The target is restriction endonuclease subunit S, from bacteria.

Target sequence: MQFNKIKLKDIADINMGQSPSGNSYNNNGRGIPFLQGNKTFGFLYPTIDTWTTEPKKIGKKNSVLMSVRAPVGDLNIANKDICIGRGLCSIEMKNGNNQYLYYLLKNSIKKIKMKSTGTVFESINRKELENIEILDFDKSQQKKISKVLFDIDKKIELNIQTNDNLLYNVA

Starting nanobody, numbered sequentially along the chain: QVQLQESGGGLVQAGGSLRLSCAASGSTVSSYGITWYRQAPGKQREWVATMTKKGKPFYASSVEGRFTLSRDNAKNTVYLQMNSLKPEDTAVYYCNLVRNKVDYWGQGTQVTVSS

Folding the sequences together gives this model.
Amino acid sequence: MQFNKIKLKDIADINMGQSPSGNSYNNNGRGIPFLQGNKTFGFLYPTIDTWTTEPKKIGKKNSVLMSVRAPVGDLNIANKDICIGRGLCSIEMKNGNNQYLYYLLKNSIKKIKMKSTGTVFESINRKELENIEILDFDKSQQKKISKVLFDIDKKIELNIQTNDNLLYNVA
Amino acid sequence: QVQLQESGGGLVQAGGSLRLSCAASGSTVSSYGITWYRQAPGKQREWVATMTKKGKPFYASSVEGRFTLSRDNAKNTVYLQMNSLKPEDTAVYYCNLVRNKVDYWGQGTQVTVSS
Repeated sequence: MQFNKIKLKDIADINMGQSPSGNSYNNNGRGIPFLQGNKTFGFLYPTIDTWTTEPKKIGKKNSVLMSVRAPVGDLNIANKDICIGRGLCSIEMKNGNNQYLYYLLKNSIKKIKMKSTGTVFESINRKELENIEILDFDKSQQKKISKVLFDIDKKIELNIQTNDNLLYNVA
Repeated sequence: QVQLQESGGGLVQAGGSLRLSCAASGSTVSSYGITWYRQAPGKQREWVATMTKKGKPFYASSVEGRFTLSRDNAKNTVYLQMNSLKPEDTAVYYCNLVRNKVDYWGQGTQVTVSS
């Protein structure tokens, strides 16, 4: 088994968010789902409470969303096309395996936070994101890693949704 | 008063093309964004594409590369060119304009794509 240390920009495309005008926001489902930051991130997928009629940047369905302003490094998977504000970026794997990308980033950010003892990590810009060091496995290993982890996390997500539905119906 | 009228829907075979029109009166399409939504039976209304007031188009990932927005200011009309149509594109298509926080909707136009 071989893996190489490479930079995130070598395997992924990074789309830094840009907030629409504040007067274009609404809570009535008008326009496109909008996330300013990680406020409504869930276990795997965000919930949407805000929309915009004047999008600037869109994270595609199935891309990995990452918070880039306090806190840095929270991750979710876009379950729809979502306009992303200044507190987020969206990241897509060049080979299309965004499930693997999610777990790769989870591990890489964990390592960065462990090295940051005593330093406040308030924001991360595109250049810093591009230069994150990652471990790159071949395509076969990527599929094996992502399948196992994602199957487990999907079961957890389904259990969370089932429990939320039961609590809503009882209340 | 602002009124929107969709047209151009119909029945088409998979792989075919249709062009939808959203004609506005009582407001100019160049002053406000125009959004297309679609709603299939038994499903929630789904965002398809937005032409911002600055004329910049955005597309849902399900239609990107197949659908194209354009605007004709002289006719006060936004067009949705739909190419490579699939059965899952079958829906009623609505255009929407928001002016001063008020929604204006057309009546919708049916698009049916047969296999």

All structures and binding effects here are computed, and it would take experiments to confirm them.

The first variant carries N100G, in the binder's CDR3, where Asn100 has no lasting contact with the target. It is a better predicted binder than the start and becomes the current lead. Gly100 makes no stable contact either, and the binder's Trp47 loses touch with target Ile58, so the contacts don't explain the gain. Glycine may let the loop bend more comfortably.

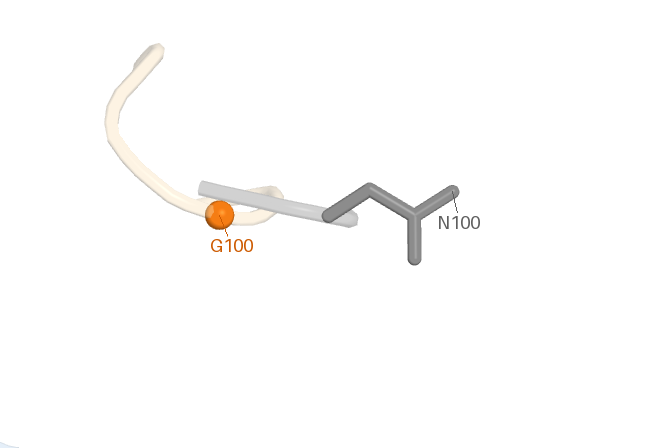
N100G, with no target residue near enough to draw; close-ups show old side chains in gray, new ones in orange and target residues in blue. These views use one predicted model apiece and draw its polar contacts as dashes; a bond that most other predictions lack is treated as absent in the text.

F58Y adds a hydroxyl to a CDR2 ring that rests against the target's Pro55, Lys56 and Ile58. Predicted affinity is far lower, and Phe58 stays. The variant cannot be placed reliably on the target. Perhaps this largely nonpolar patch offers the hydroxyl neither room nor a hydrogen-bond partner.

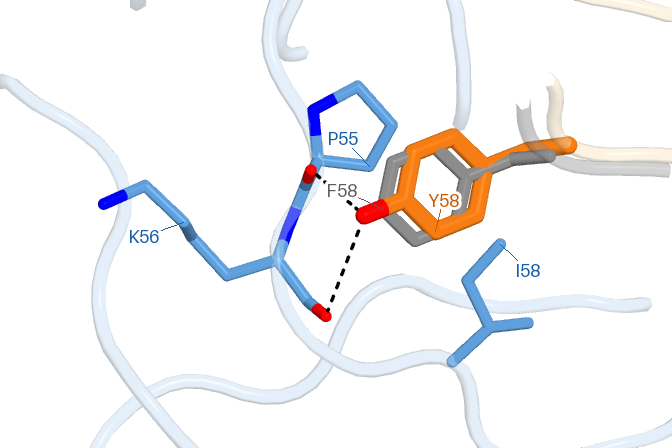
F58Y beside target Pro55, Lys56 and Ile58.

T35H/K53V changes Thr35 in CDR1, which grazes target Gly31, and Lys53 in CDR2, which lies against target Glu54 and makes a backbone hydrogen bond to it. The pair comes out about level with the current lead and is set aside. His35 now meets target Thr53, while Val53 preserves both interactions with Glu54. Those evidently don't require lysine's charge, although the two edits could be offsetting each other.

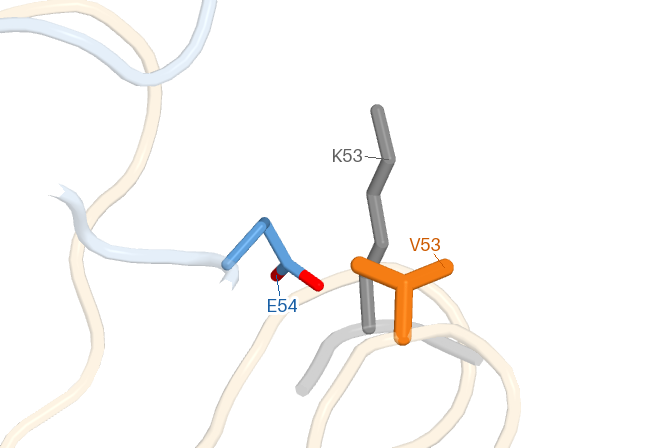
K53V beside target Glu54.

G33S/N96W enlarges two binder residues: Gly33 in CDR1, which only brushes target Glu54, and Asn96 in CDR3, which just reaches target Arg30. This variant comes out ahead in the prediction, so both edits join the current lead. Ser33 hydrogen-bonds to the target's Glu54 and Thr53 backbone, and Trp96 leans on its Arg30 and Thr53. Meanwhile, the binder's Thr52, Val98 and Asp103 lose their packing against target Glu54, Thr53 and Arg30, respectively. Either the hydrogen bonds or the large ring could be responsible, and this comparison cannot separate them.

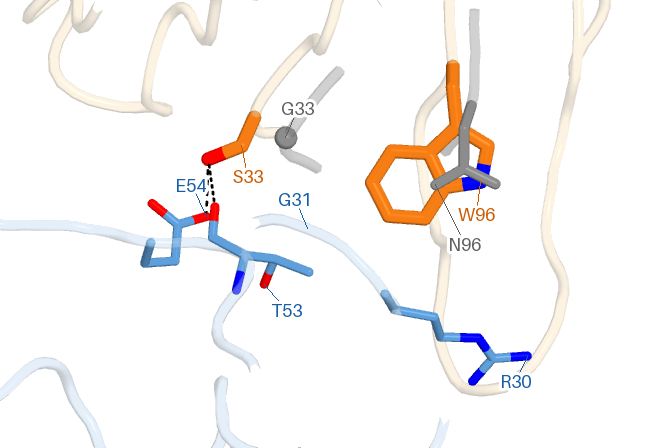
G33S/N96W with target Arg30, Gly31, Thr53 and Glu54.

T28I puts a more hydrophobic side chain in CDR1, where Thr28 makes no consistent target contact. Predicted affinity is essentially unchanged, and the edit is dropped. Ile28 also stays off the interface, which probably explains why.

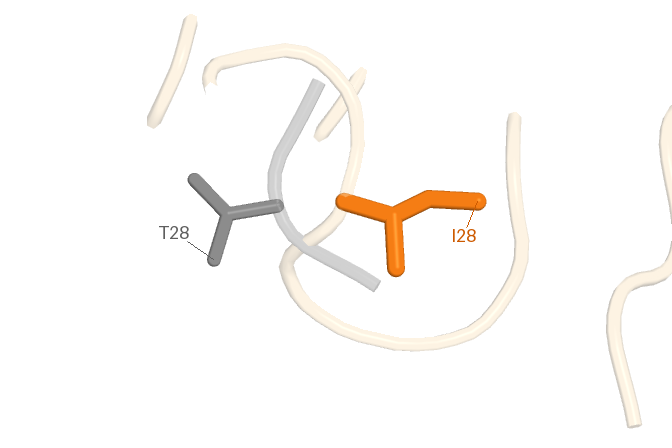
T28I, with no target residue near enough to draw.

K53T shortens the binder lysine that lies along target Glu54. In the prediction, it roughly ties with the current lead, which keeps Lys53. The threonine retains the packing and hydrogen-bonds to Glu54 through both backbone and side chain. The binder's Tyr37, Thr52 and Val98 gain contacts too, but its Ser33 loses the bond to Glu54 and its Trp96 leaves target Thr53. The gains and losses may simply cancel.

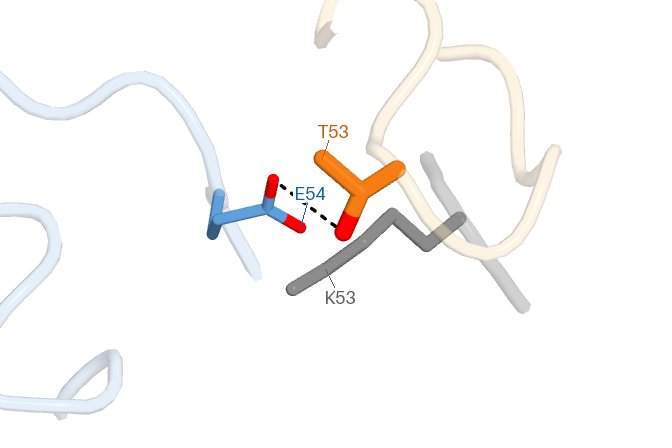
K53T beside target Glu54.

W96N takes away the binder ring lying on target Arg30 and Thr53 and restores the original asparagine. Predicted affinity is higher, making G33S/N100G the current lead. Asn96 hardly reaches Arg30, and binder Lys101 loses its backbone hydrogen bond to that arginine. In exchange, the binder's Ser33 and Thr52 settle against target Thr53 and Glu54, respectively, and its Tyr37 bonds to the backbone of target Gly29.

This design differs from the N100G variant only by G33S, so the serine earns the credit for the earlier gain. The tryptophan was a cost despite its contacts, possibly because its bulk kept neighboring residues from seating.

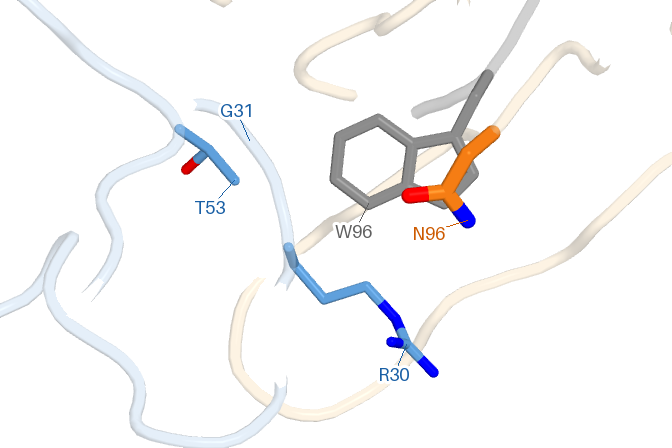
W96N with target Arg30, Gly31 and Thr53.

S33R/D103E lengthens two binder side chains. Ser33 touches target Thr53 and hydrogen-bonds to Glu54, while Asp103 in CDR3 lies against target Arg30 in a salt bridge. The result is a far poorer predicted binder, and neither edit is kept. No dependable binding arrangement emerges. Either longer side chain might overshoot its partner, but the pair alone cannot assign the blame.

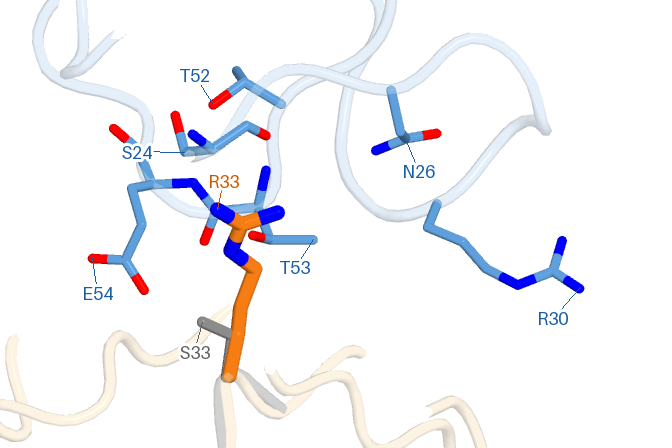
S33R, laid onto the earlier design's pose, with target Ser24, Asn26, Arg30, Thr52, Thr53 and Glu54.

T52W places a large aromatic ring in CDR2, where the binder's Thr52 sits against target Glu54. It comes out far behind in the prediction and is discarded. Trp52 spreads across target Glu54, Pro55 and Lys56 and hydrogen-bonds to the Pro55 backbone. However, binder Ser33 loses its hold on target Thr53 and Glu54, and binder Tyr37 its bond to target Gly29. The ring seems to make its own contacts by displacing more valuable ones.

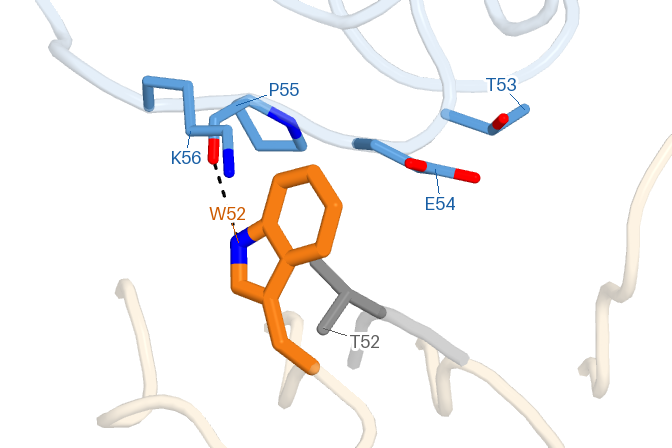
T52W with target Thr53, Glu54, Pro55 and Lys56.

N96T swaps the binder asparagine at the fringe of target Arg30 for a branched side chain. Predicted affinity is lower, so Asn96 remains. Thr96 finds no stable partner. The binder gains contacts from Thr50 to target Pro55 and from Lys101 to target Arg30, but loses Ser33's bond to target Glu54 and Trp105's packing against Arg30. Branching close to the backbone may shift the surrounding residues unfavorably.

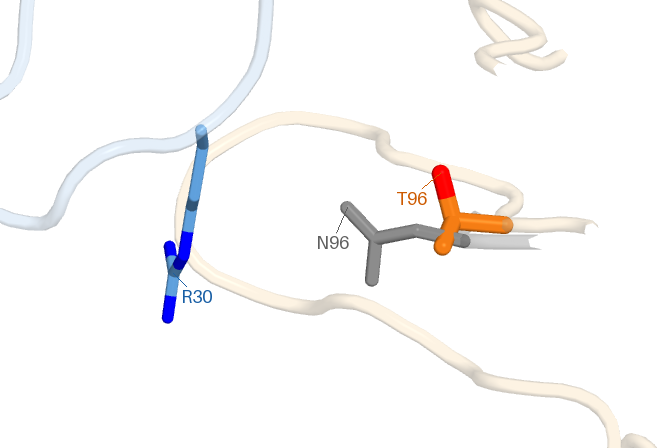
N96T near target Arg30.

T52K brings a positive charge to the binder position where threonine touches the target's acidic Glu54. This is a much poorer predicted binder, and the current lead stands. Lys52 lies against Glu54 without forming a salt bridge and bonds to the backbone of target Pro55. The binder's Ser33 and Tyr37 lose the same contacts as with T52W. That two such different side chains cause the same disruption points to size as the likely problem.

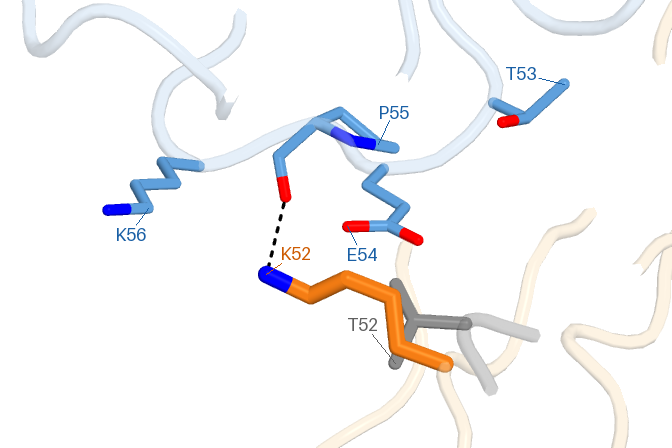
T52K with target Thr53, Glu54, Pro55 and Lys56.

T52S/F58W trims the binder threonine next to target Glu54 and enlarges the ring on target Pro55, Lys56 and Ile58. The variant comes out behind in the prediction and is not carried forward. Ser52 only skims target Thr53 and Glu54, whereas Trp58 keeps the ring's contacts and adds a hydrogen bond to the Pro55 backbone. The cost could lie in threonine's missing methyl group, the bulkier ring or both.

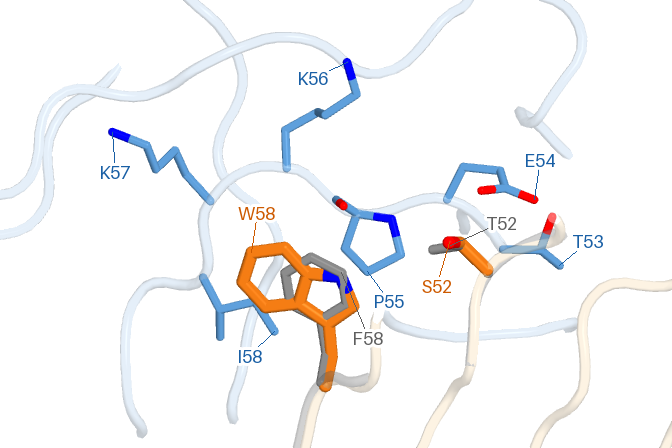
T52S/F58W with the target stretch from Thr53 to Ile58.

I34T makes a CDR1 position more polar, replacing an isoleucine with no persistent target contact. The prediction hardly moves, and Ile34 is retained. Thr34 doesn't engage the target either, so the interface probably feels little of the change.

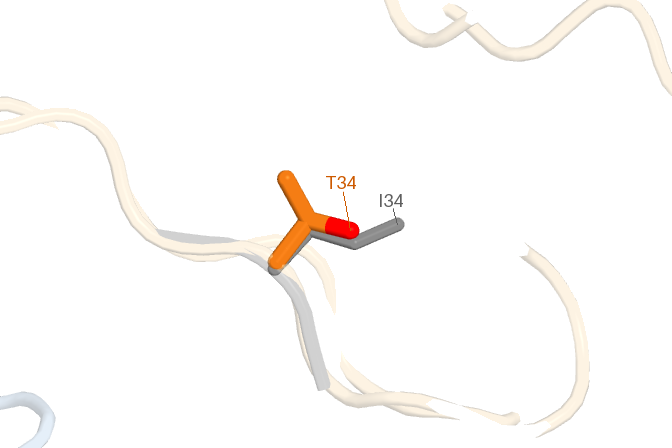
I34T, with no target residue near enough to draw.

S33R, now on its own, replaces the binder serine that touches target Thr53 and bonds to Glu54. Predicted affinity is far lower, and Ser33 stays. Again the complex has no reliable modelled structure, so this edit is damaging even without D103E. Arginine could pair with glutamate in principle, but it is probably too large for this spot.

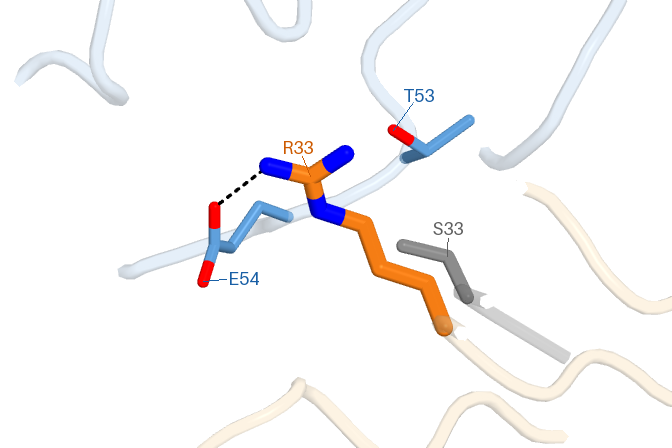
S33R beside target Thr53 and Glu54.

D103S removes the charge from the binder aspartate that lies against target Arg30 and forms a salt bridge with it. The variant falls far behind the current lead in the prediction and is left out. Ser103 still touches Arg30 and hydrogen-bonds to it, which suggests that a neutral bond cannot replace the charge pairing.

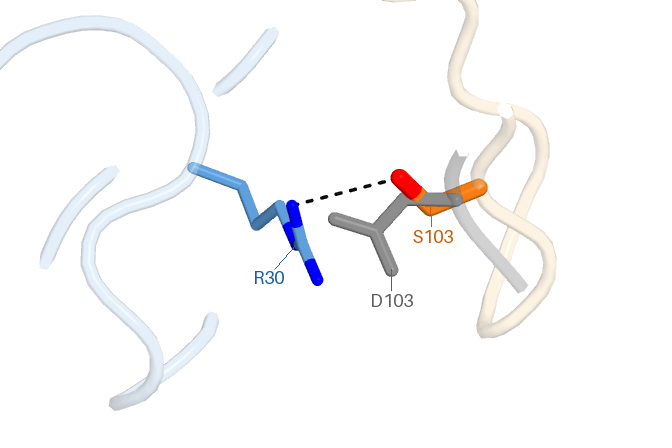
D103S beside target Arg30.

The best design overall is G33S/N100G, a far better predicted binder than the start, with a confidently modelled interface.

Final sequence: QVQLQESGGGLVQAGGSLRLSCAASGSTVSSYSITWYRQAPGKQREWVATMTKKGKPFYASSVEGRFTLSRDNAKNTVYLQMNSLKPEDTAVYYCNLVRGKVDYWGQGTQVTVSS

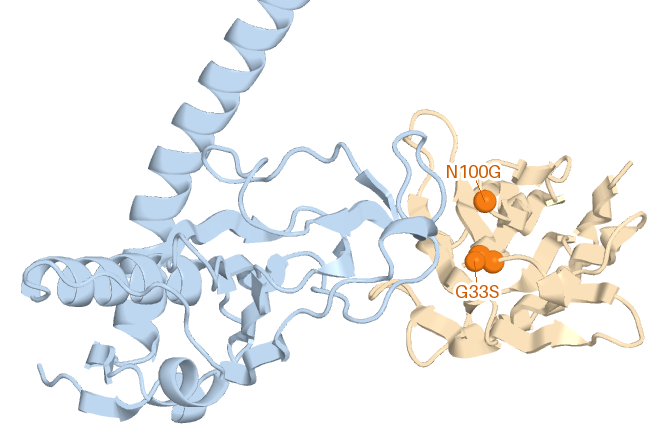
The final complex, with the target in pale blue, the binder in pale orange and the G33S/N100G positions as orange spheres.

Against this target, the predictions favor a binder that fits closely against a surface made mostly of loops. At target Thr53 and Glu54, they prefer compact polar side chains: a hydrogen-bonding serine at binder position 33 and threonine at 52. Binder position 53 is more tolerant. Target Pro55, Lys56 and Ile58 suit the plain aromatic ring of Phe58. Target Arg30 calls for the negative charge of Asp103, with the binder's Val98 and Trp105 packed alongside.

The binder's framework contributes as well, though no variant tests it. Tyr37 bonds to the backbone of target Gly29 and Gly31, Trp47 covers target Ile32 and Asp81, and Ser61 bonds to that same aspartate. With little or no direct contact, asparagine is favored at binder position 96 and glycine at 100.

The predictions argue against bulky side chains at 33 or 52, even with a complementary charge, and against tyrosine at 58, tryptophan or threonine at 96, and losing the charge at 103. A side chain that gains contacts can still lower predicted affinity when its neighbors lose theirs.